# Mutations at the interface between a nanobody and a RidA family protein

The target was a RidA family protein: MPDDERVKALFTEWGFSDAVVTGDTVYLSGVVAALRPGETDLKLAYTRAMDRLGIILGRAGVTWDDVVEMTTYHTDIPGQMPTFKEVKHLYVKAPFPAWTAIGITRLVPDNGITEIKLVAKLPKKKDGSGTP

The starting nanobody, numbered sequentially along its chain, was: EVQLVESGGGLVQAGGFLRLSCELRGSTLSGYPVAWFRQAPGKEREFVAGMDYLTYYAEFVKGRFTISRDNAKSTVYLQMSSLKPEDTAIYFCARIFPGTDVENEGFAEYWGRGTQVTVSS

All structures and binding outcomes below are computational predictions, not measurements.

## 1. p.Tyr110Phe

The first candidate removed the hydroxyl from binder Tyr110, a CDR3 residue that hydrogen-bonded to target Glu13. Predicted binding was essentially unchanged, and the starting design remained the incumbent. Phe110 made no persistent contact with the target, which suggests that the hydrogen bond contributed little.

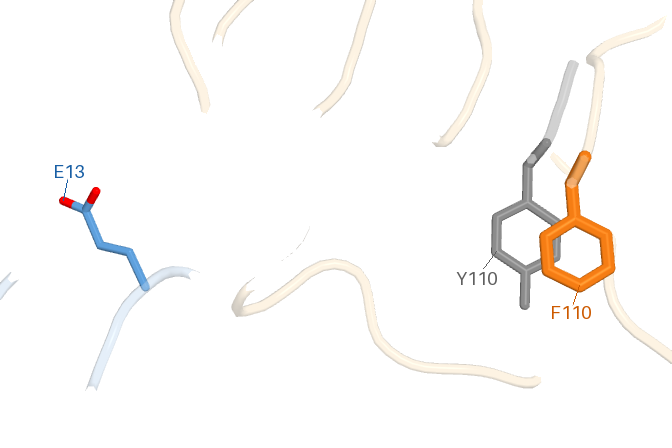
The p.Tyr110Phe mutation, with the old side chain in gray, the new one in orange and target Glu13 in blue. In every panel, a dashed line is a polar contact in that particular model; only those that persist from model to model count as bonds in the text.

## 2. p.Gly99Glu

Binder Gly99, in CDR3, only grazed target Val31, Val32 and Arg52. With glutamate there, the candidate was predicted to bind more weakly and was dropped. Its binding geometry was uncertain, but a carboxylate would plausibly be unwelcome near the acidic Asp18 and nonpolar Phe11 and Phe16 of the target.

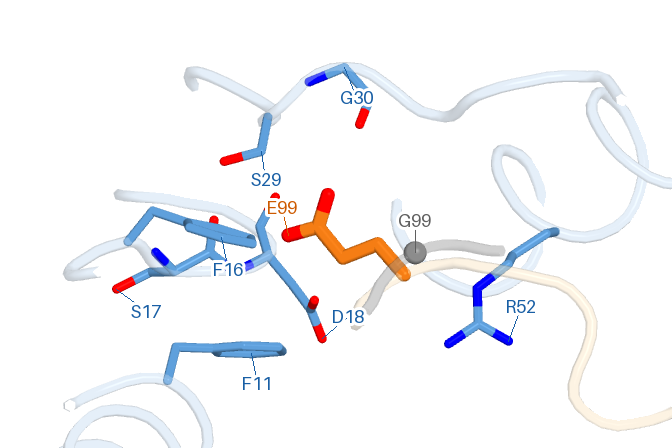
The p.Gly99Glu site among target Phe11, Phe16, Asp18 and Arg52.

## 3. p.Phe107Leu

Leucine replaced binder Phe107, whose ring rested against target Val32, Ala34, Pro109 and Asn111. The modelled interface deteriorated, so phenylalanine was retained. The candidate could not be placed reliably on the target. Although also hydrophobic, the smaller, branched leucine may have covered this patch less well than a flat ring.

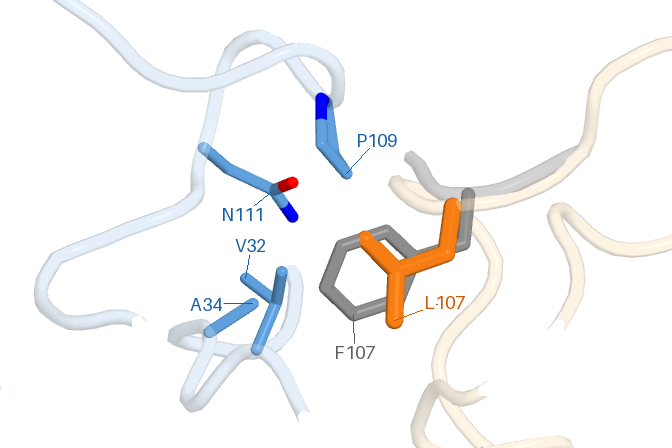
Target Val32, Ala34, Pro109 and Asn111 around p.Phe107Leu.

## 4. p.Tyr53Trp and p.Asp101Tyr

Two binder residues changed together. Tyr53, in CDR2, had hydrogen-bonded to Arg52 and lain against Arg52, Ile55 and Arg59 on a target helix. Asp101, in CDR3, had formed salt bridges with target Arg36 and Arg48. Predicted binding was reduced, and neither mutation was kept. No dependable arrangement emerged. Lost charge pairing or extra bulk at the helix could have been responsible, but the effects were not separable.

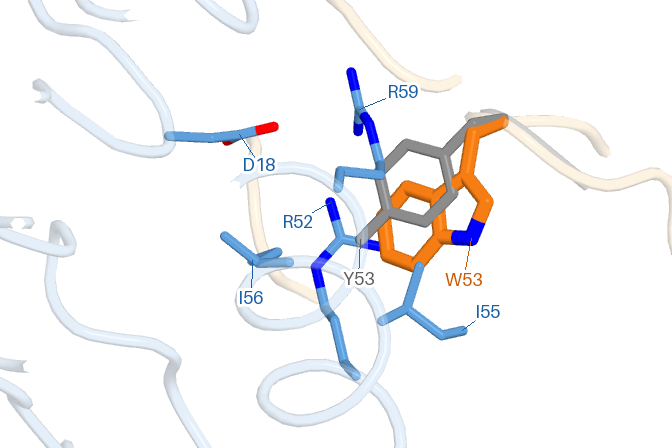
The p.Tyr53Trp variant overlaid on the incumbent's pose, beside target Asp18, Arg52, Ile55, Ile56 and Arg59.

## 5. p.Gly31Tyr

In CDR1, tyrosine replaced binder Gly31, which had made only marginal contact with target Leu10. This candidate was predicted to bind far more tightly and became the incumbent. Tyr31 packed against target Ala9 and Leu10, probably burying nonpolar loop surface that glycine, lacking a side chain, had left uncovered.

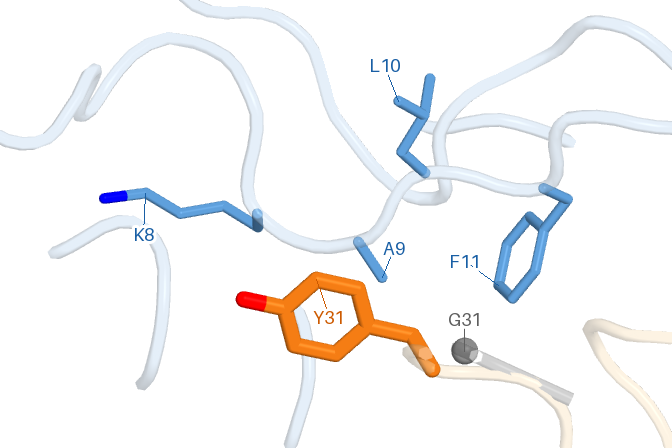
The p.Gly31Tyr site beside target Lys8, Ala9, Leu10 and Phe11.

## 6. p.Gly106Ser

Binder Gly106, which lightly touched target Asn111 from CDR3, became serine. The modelled interface was about as good as before, and the incumbent stood. Ser106 merely brushed target Pro37 and Asn111, apparently too peripherally for a small polar group to matter.

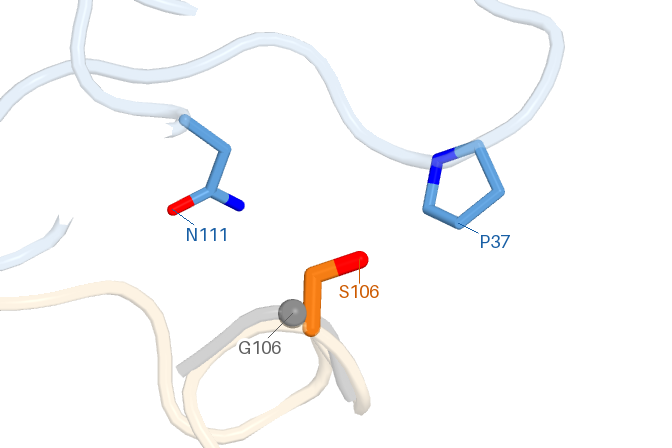
Target Pro37 and Asn111 near p.Gly106Ser.

## 7. p.Asp52Glu

Binder Asp52, in CDR2, formed a salt bridge with target Arg52, and this mutation lengthened its side chain by a methylene group. Predicted binding was improved, and glutamate was carried forward. The salt bridge persisted, while binder Tyr31 gained contact with target Phe11. The longer reach may have preserved the charge pair while letting CDR1 settle closer to the target.

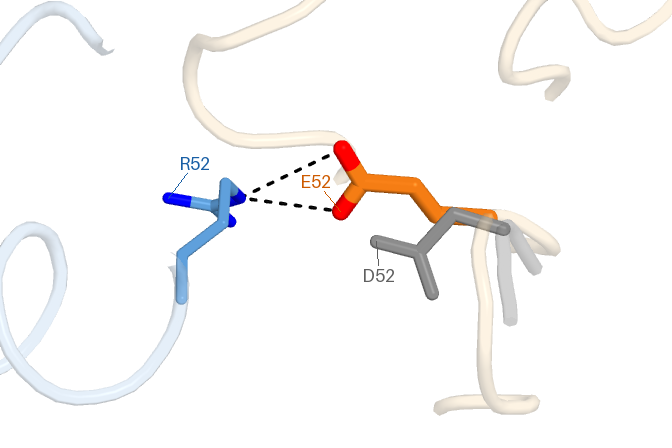
The p.Asp52Glu mutation opposite target Arg52.

## 8. p.Leu54Thr

Threonine was substituted for binder Leu54, which leaned on Ile55 of the target helix. There was no appreciable change in predicted binding, so leucine stayed. Thr54 had no stable target contact, and binder Tyr31 lost its contact with target Phe11. Neither contact therefore seemed decisive in itself.

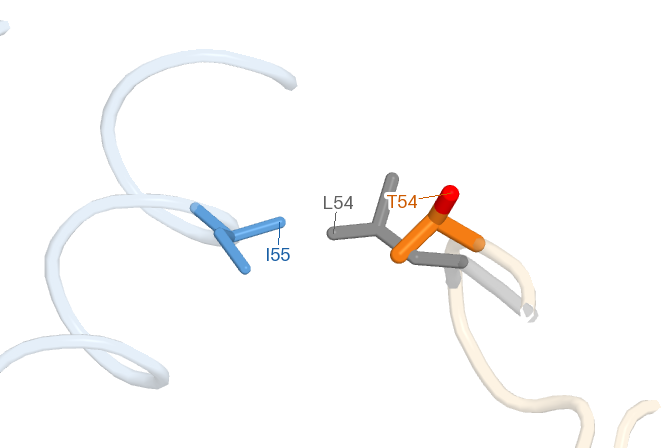
The p.Leu54Thr site next to target Ile55.

## 9. p.Tyr31Leu and p.Phe107Tyr

This candidate altered binder Tyr31, which covered target Ala9, Leu10 and Phe11, and binder Phe107, which covered target Val32, Ala34, Pro109 and Asn111. The modelled interface deteriorated sharply, and both mutations were discarded. The new contacts could not be assigned with confidence. Removing the ring at position 31, adding a hydroxyl against a largely nonpolar patch, or both may have caused the decline.

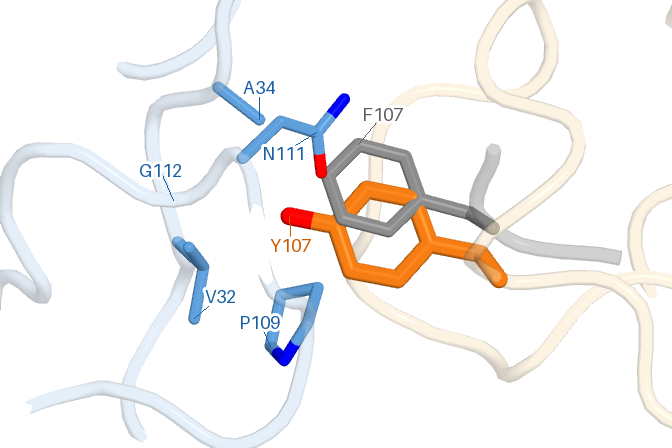
The p.Phe107Tyr mutation among target Val32, Ala34, Pro109 and Asn111.

## 10. p.Phe107Glu

Binder Phe107, still seated on target Val32, Ala34, Pro109 and Asn111, was next changed to glutamate. The candidate was predicted to bind far more weakly and was set aside. Glu107 retained contact only with target Pro109, although binder Asp101 gained packing against target Arg36. A charged group is costly to remove from water and was probably a poor substitute for the ring on this surface.

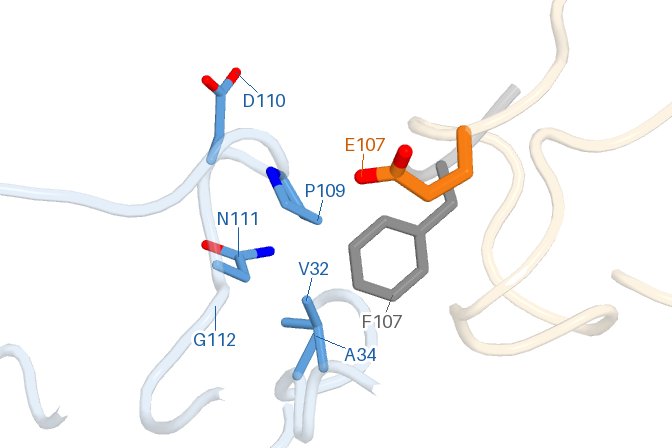
Target Val32, Ala34, Pro109, Asp110 and Asn111 surrounding p.Phe107Glu.

## 11. p.Tyr56Trp

Tryptophan replaced binder Tyr56, a CDR2 residue in glancing contact with target Ile55. Predicted binding was reduced, leaving the incumbent in place. Trp56 touched that isoleucine just as lightly, while binder Tyr32 lost its packing against target Trp14. The local contacts did not explain the result, though the larger ring may have shifted the binder.

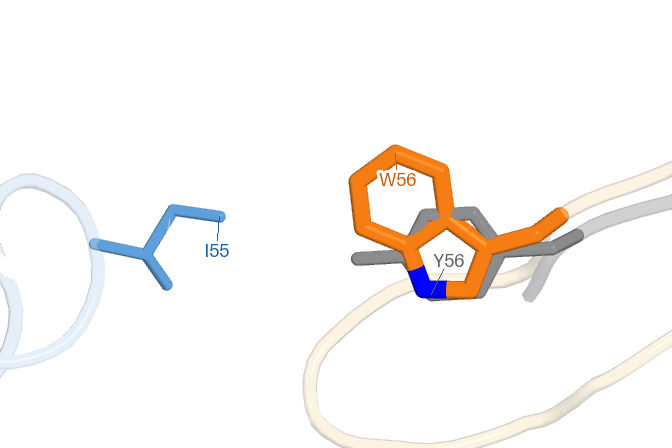
The p.Tyr56Trp site near target Ile55.

## 12. p.Glu103Arg

This mutation reversed the charge of binder Glu103, a CDR3 residue that lay against target Arg36 and formed a salt bridge with it. A large reduction in predicted binding followed, and the candidate was rejected. No reliable structure of the complex was obtained. Arginine most likely turned an attraction into repulsion near target Arg36 and Arg48.

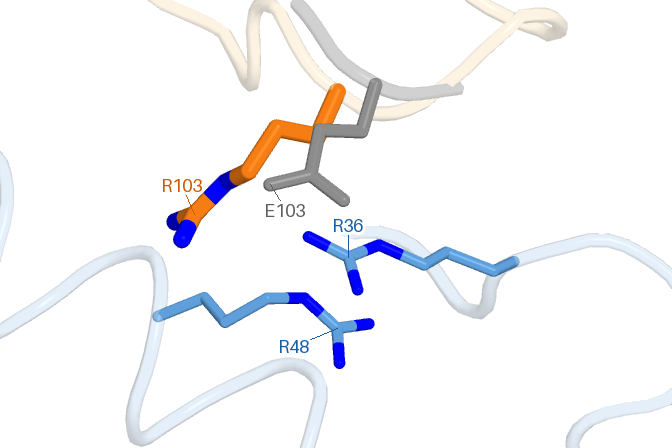
The p.Glu103Arg mutation with target Arg36 and Arg48.

## 13. p.Gly99Met and p.Glu103Gln

In the incumbent, binder Gly99 shared a backbone hydrogen bond with target Val32, and binder Glu103 was paired with target Arg36. With methionine and glutamine at these respective positions, the modelled interface improved, and the candidate became the incumbent.

Met99 kept the backbone bond and nestled among target Phe11, Phe16, Asp18, Ser29, Gly30, Val31 and Ile56. Gln103 stayed against target Arg36, with a hydrogen bond replacing the salt bridge. Elsewhere, binder Ser27 gained a hydrogen bond to target Glu13, and binder Ser30 lost one to the backbone of target Leu10. Flexible, uncharged methionine plausibly filled a pocket that had not suited glutamate, but neither mutation was tested alone, so credit could not be assigned.

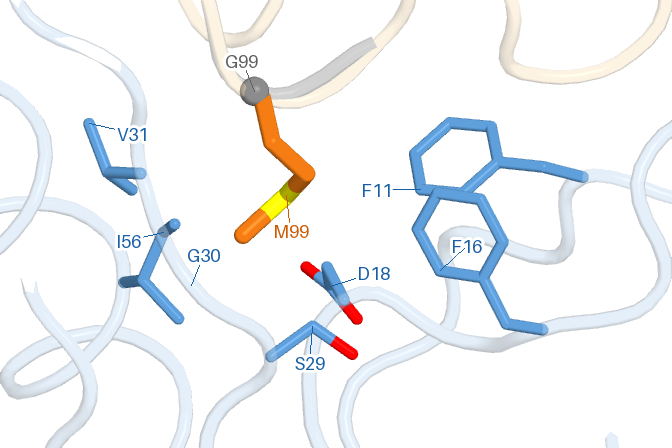
The p.Gly99Met site among target Phe11, Phe16, Asp18, Val31 and Ile56.

## 14. p.Tyr31Phe

Binder Tyr31, by then in contact with target Lys8, Ala9, Leu10 and Phe11, was changed to phenylalanine. The candidate was predicted to bind about as tightly as the incumbent, which was retained. Phe31 lost the Lys8 contact but kept the others, and binder Ser27 no longer hydrogen-bonded to target Glu13. The ring, more than the hydroxyl, appeared to supply the benefit here.

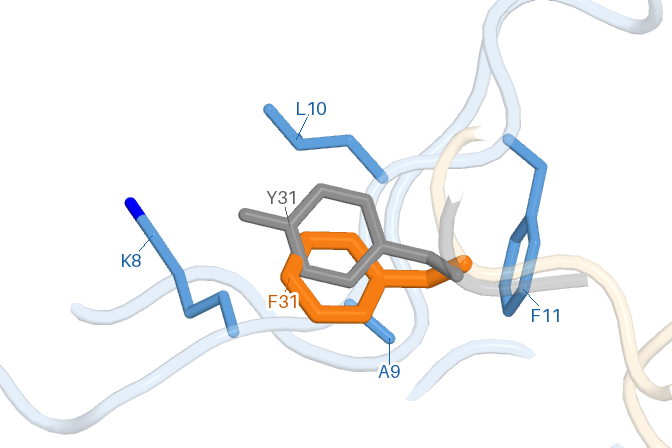
Target Lys8, Ala9, Leu10 and Phe11 alongside p.Tyr31Phe.

## 15. p.Tyr31Trp and p.Asn104Trp

Tryptophan was introduced at two binder positions. Tyr31 had lain along target Lys8 to Phe11, while Asn104 had hydrogen-bonded to the backbone of target Leu35 and rested on target Arg36. Predicted binding was greatly reduced, and neither mutation was adopted.

Trp31 packed only against target Ala9 and Leu10, forming a backbone hydrogen bond with the latter. Trp104 contacted target Arg36 and Pro37 but lacked the bond to Leu35. Binder Ser30 and Tyr32 gained contacts with target Leu10 and Glu13, respectively. However, binder Ser27 lost its bond to target Glu13, and target Arg52 lost its packing with binder Glu52 and its salt bridge with binder Asp101. Either bulky ring, or both, may have displaced the binding loops.

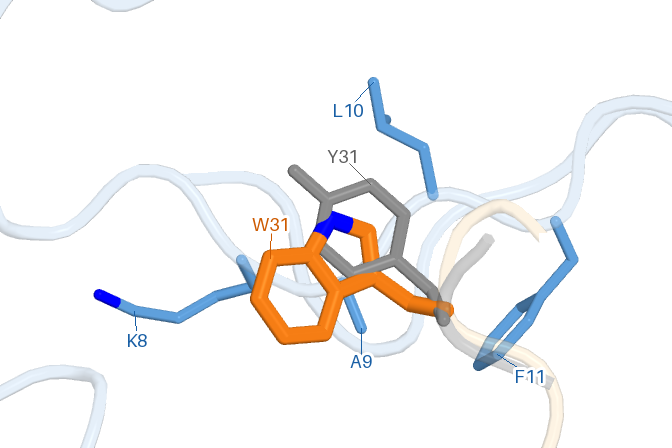
The p.Tyr31Trp mutation beside target Lys8, Ala9, Leu10 and Phe11.

## Final design and target preferences

The best design was candidate 13, which carried p.Gly31Tyr, p.Asp52Glu, p.Gly99Met and p.Glu103Gln. Its interface was modelled with confidence, and it was predicted to bind far more tightly than the starting nanobody.

Its sequence was: EVQLVESGGGLVQAGGFLRLSCELRGSTLSYYPVAWFRQAPGKEREFVAGMEYLTYYAEFVKGRFTISRDNAKSTVYLQMSSLKPEDTAIYFCARIFPMTDVQNEGFAEYWGRGTQVTVSS

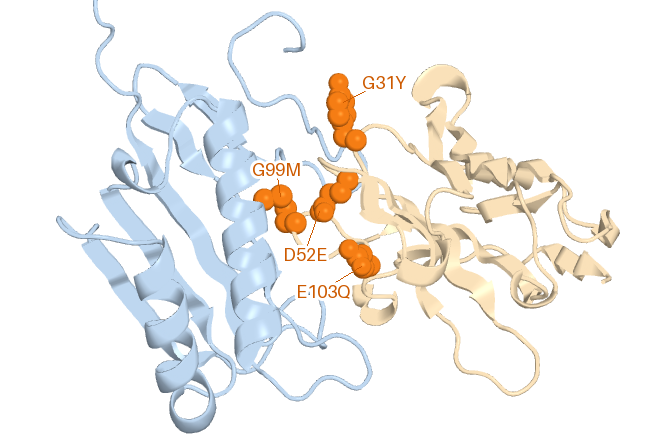
The final complex, with the target in pale blue, the binder in pale orange and the mutated side chains as orange spheres.

The predictions favored nonpolar coverage at three sites: tyrosine or phenylalanine at binder position 31 against target Ala9 to Phe11, phenylalanine at binder position 107 against target Val32, Ala34 and Pro109, and methionine at binder position 99 near target Phe16, the last tested only alongside Gln103. Binder Tyr32, Phe97 and Glu109 also surrounded target Trp14, and binder Arg95 paired with target Glu13, but these were never varied.

Opposite target Arg36, Arg48 and Arg52, the predictions favored acidic or neutral polar binder residues: glutamate at 52, aspartate at 101, glutamine or glutamate at 103 and asparagine at 104, although 101 and 104 were changed only in double mutants. They were indifferent to the modest changes tried at binder positions 54, 106 and 110. They disfavored glutamate at 99 or 107, leucine at 107, arginine at 103 and every candidate that introduced tryptophan.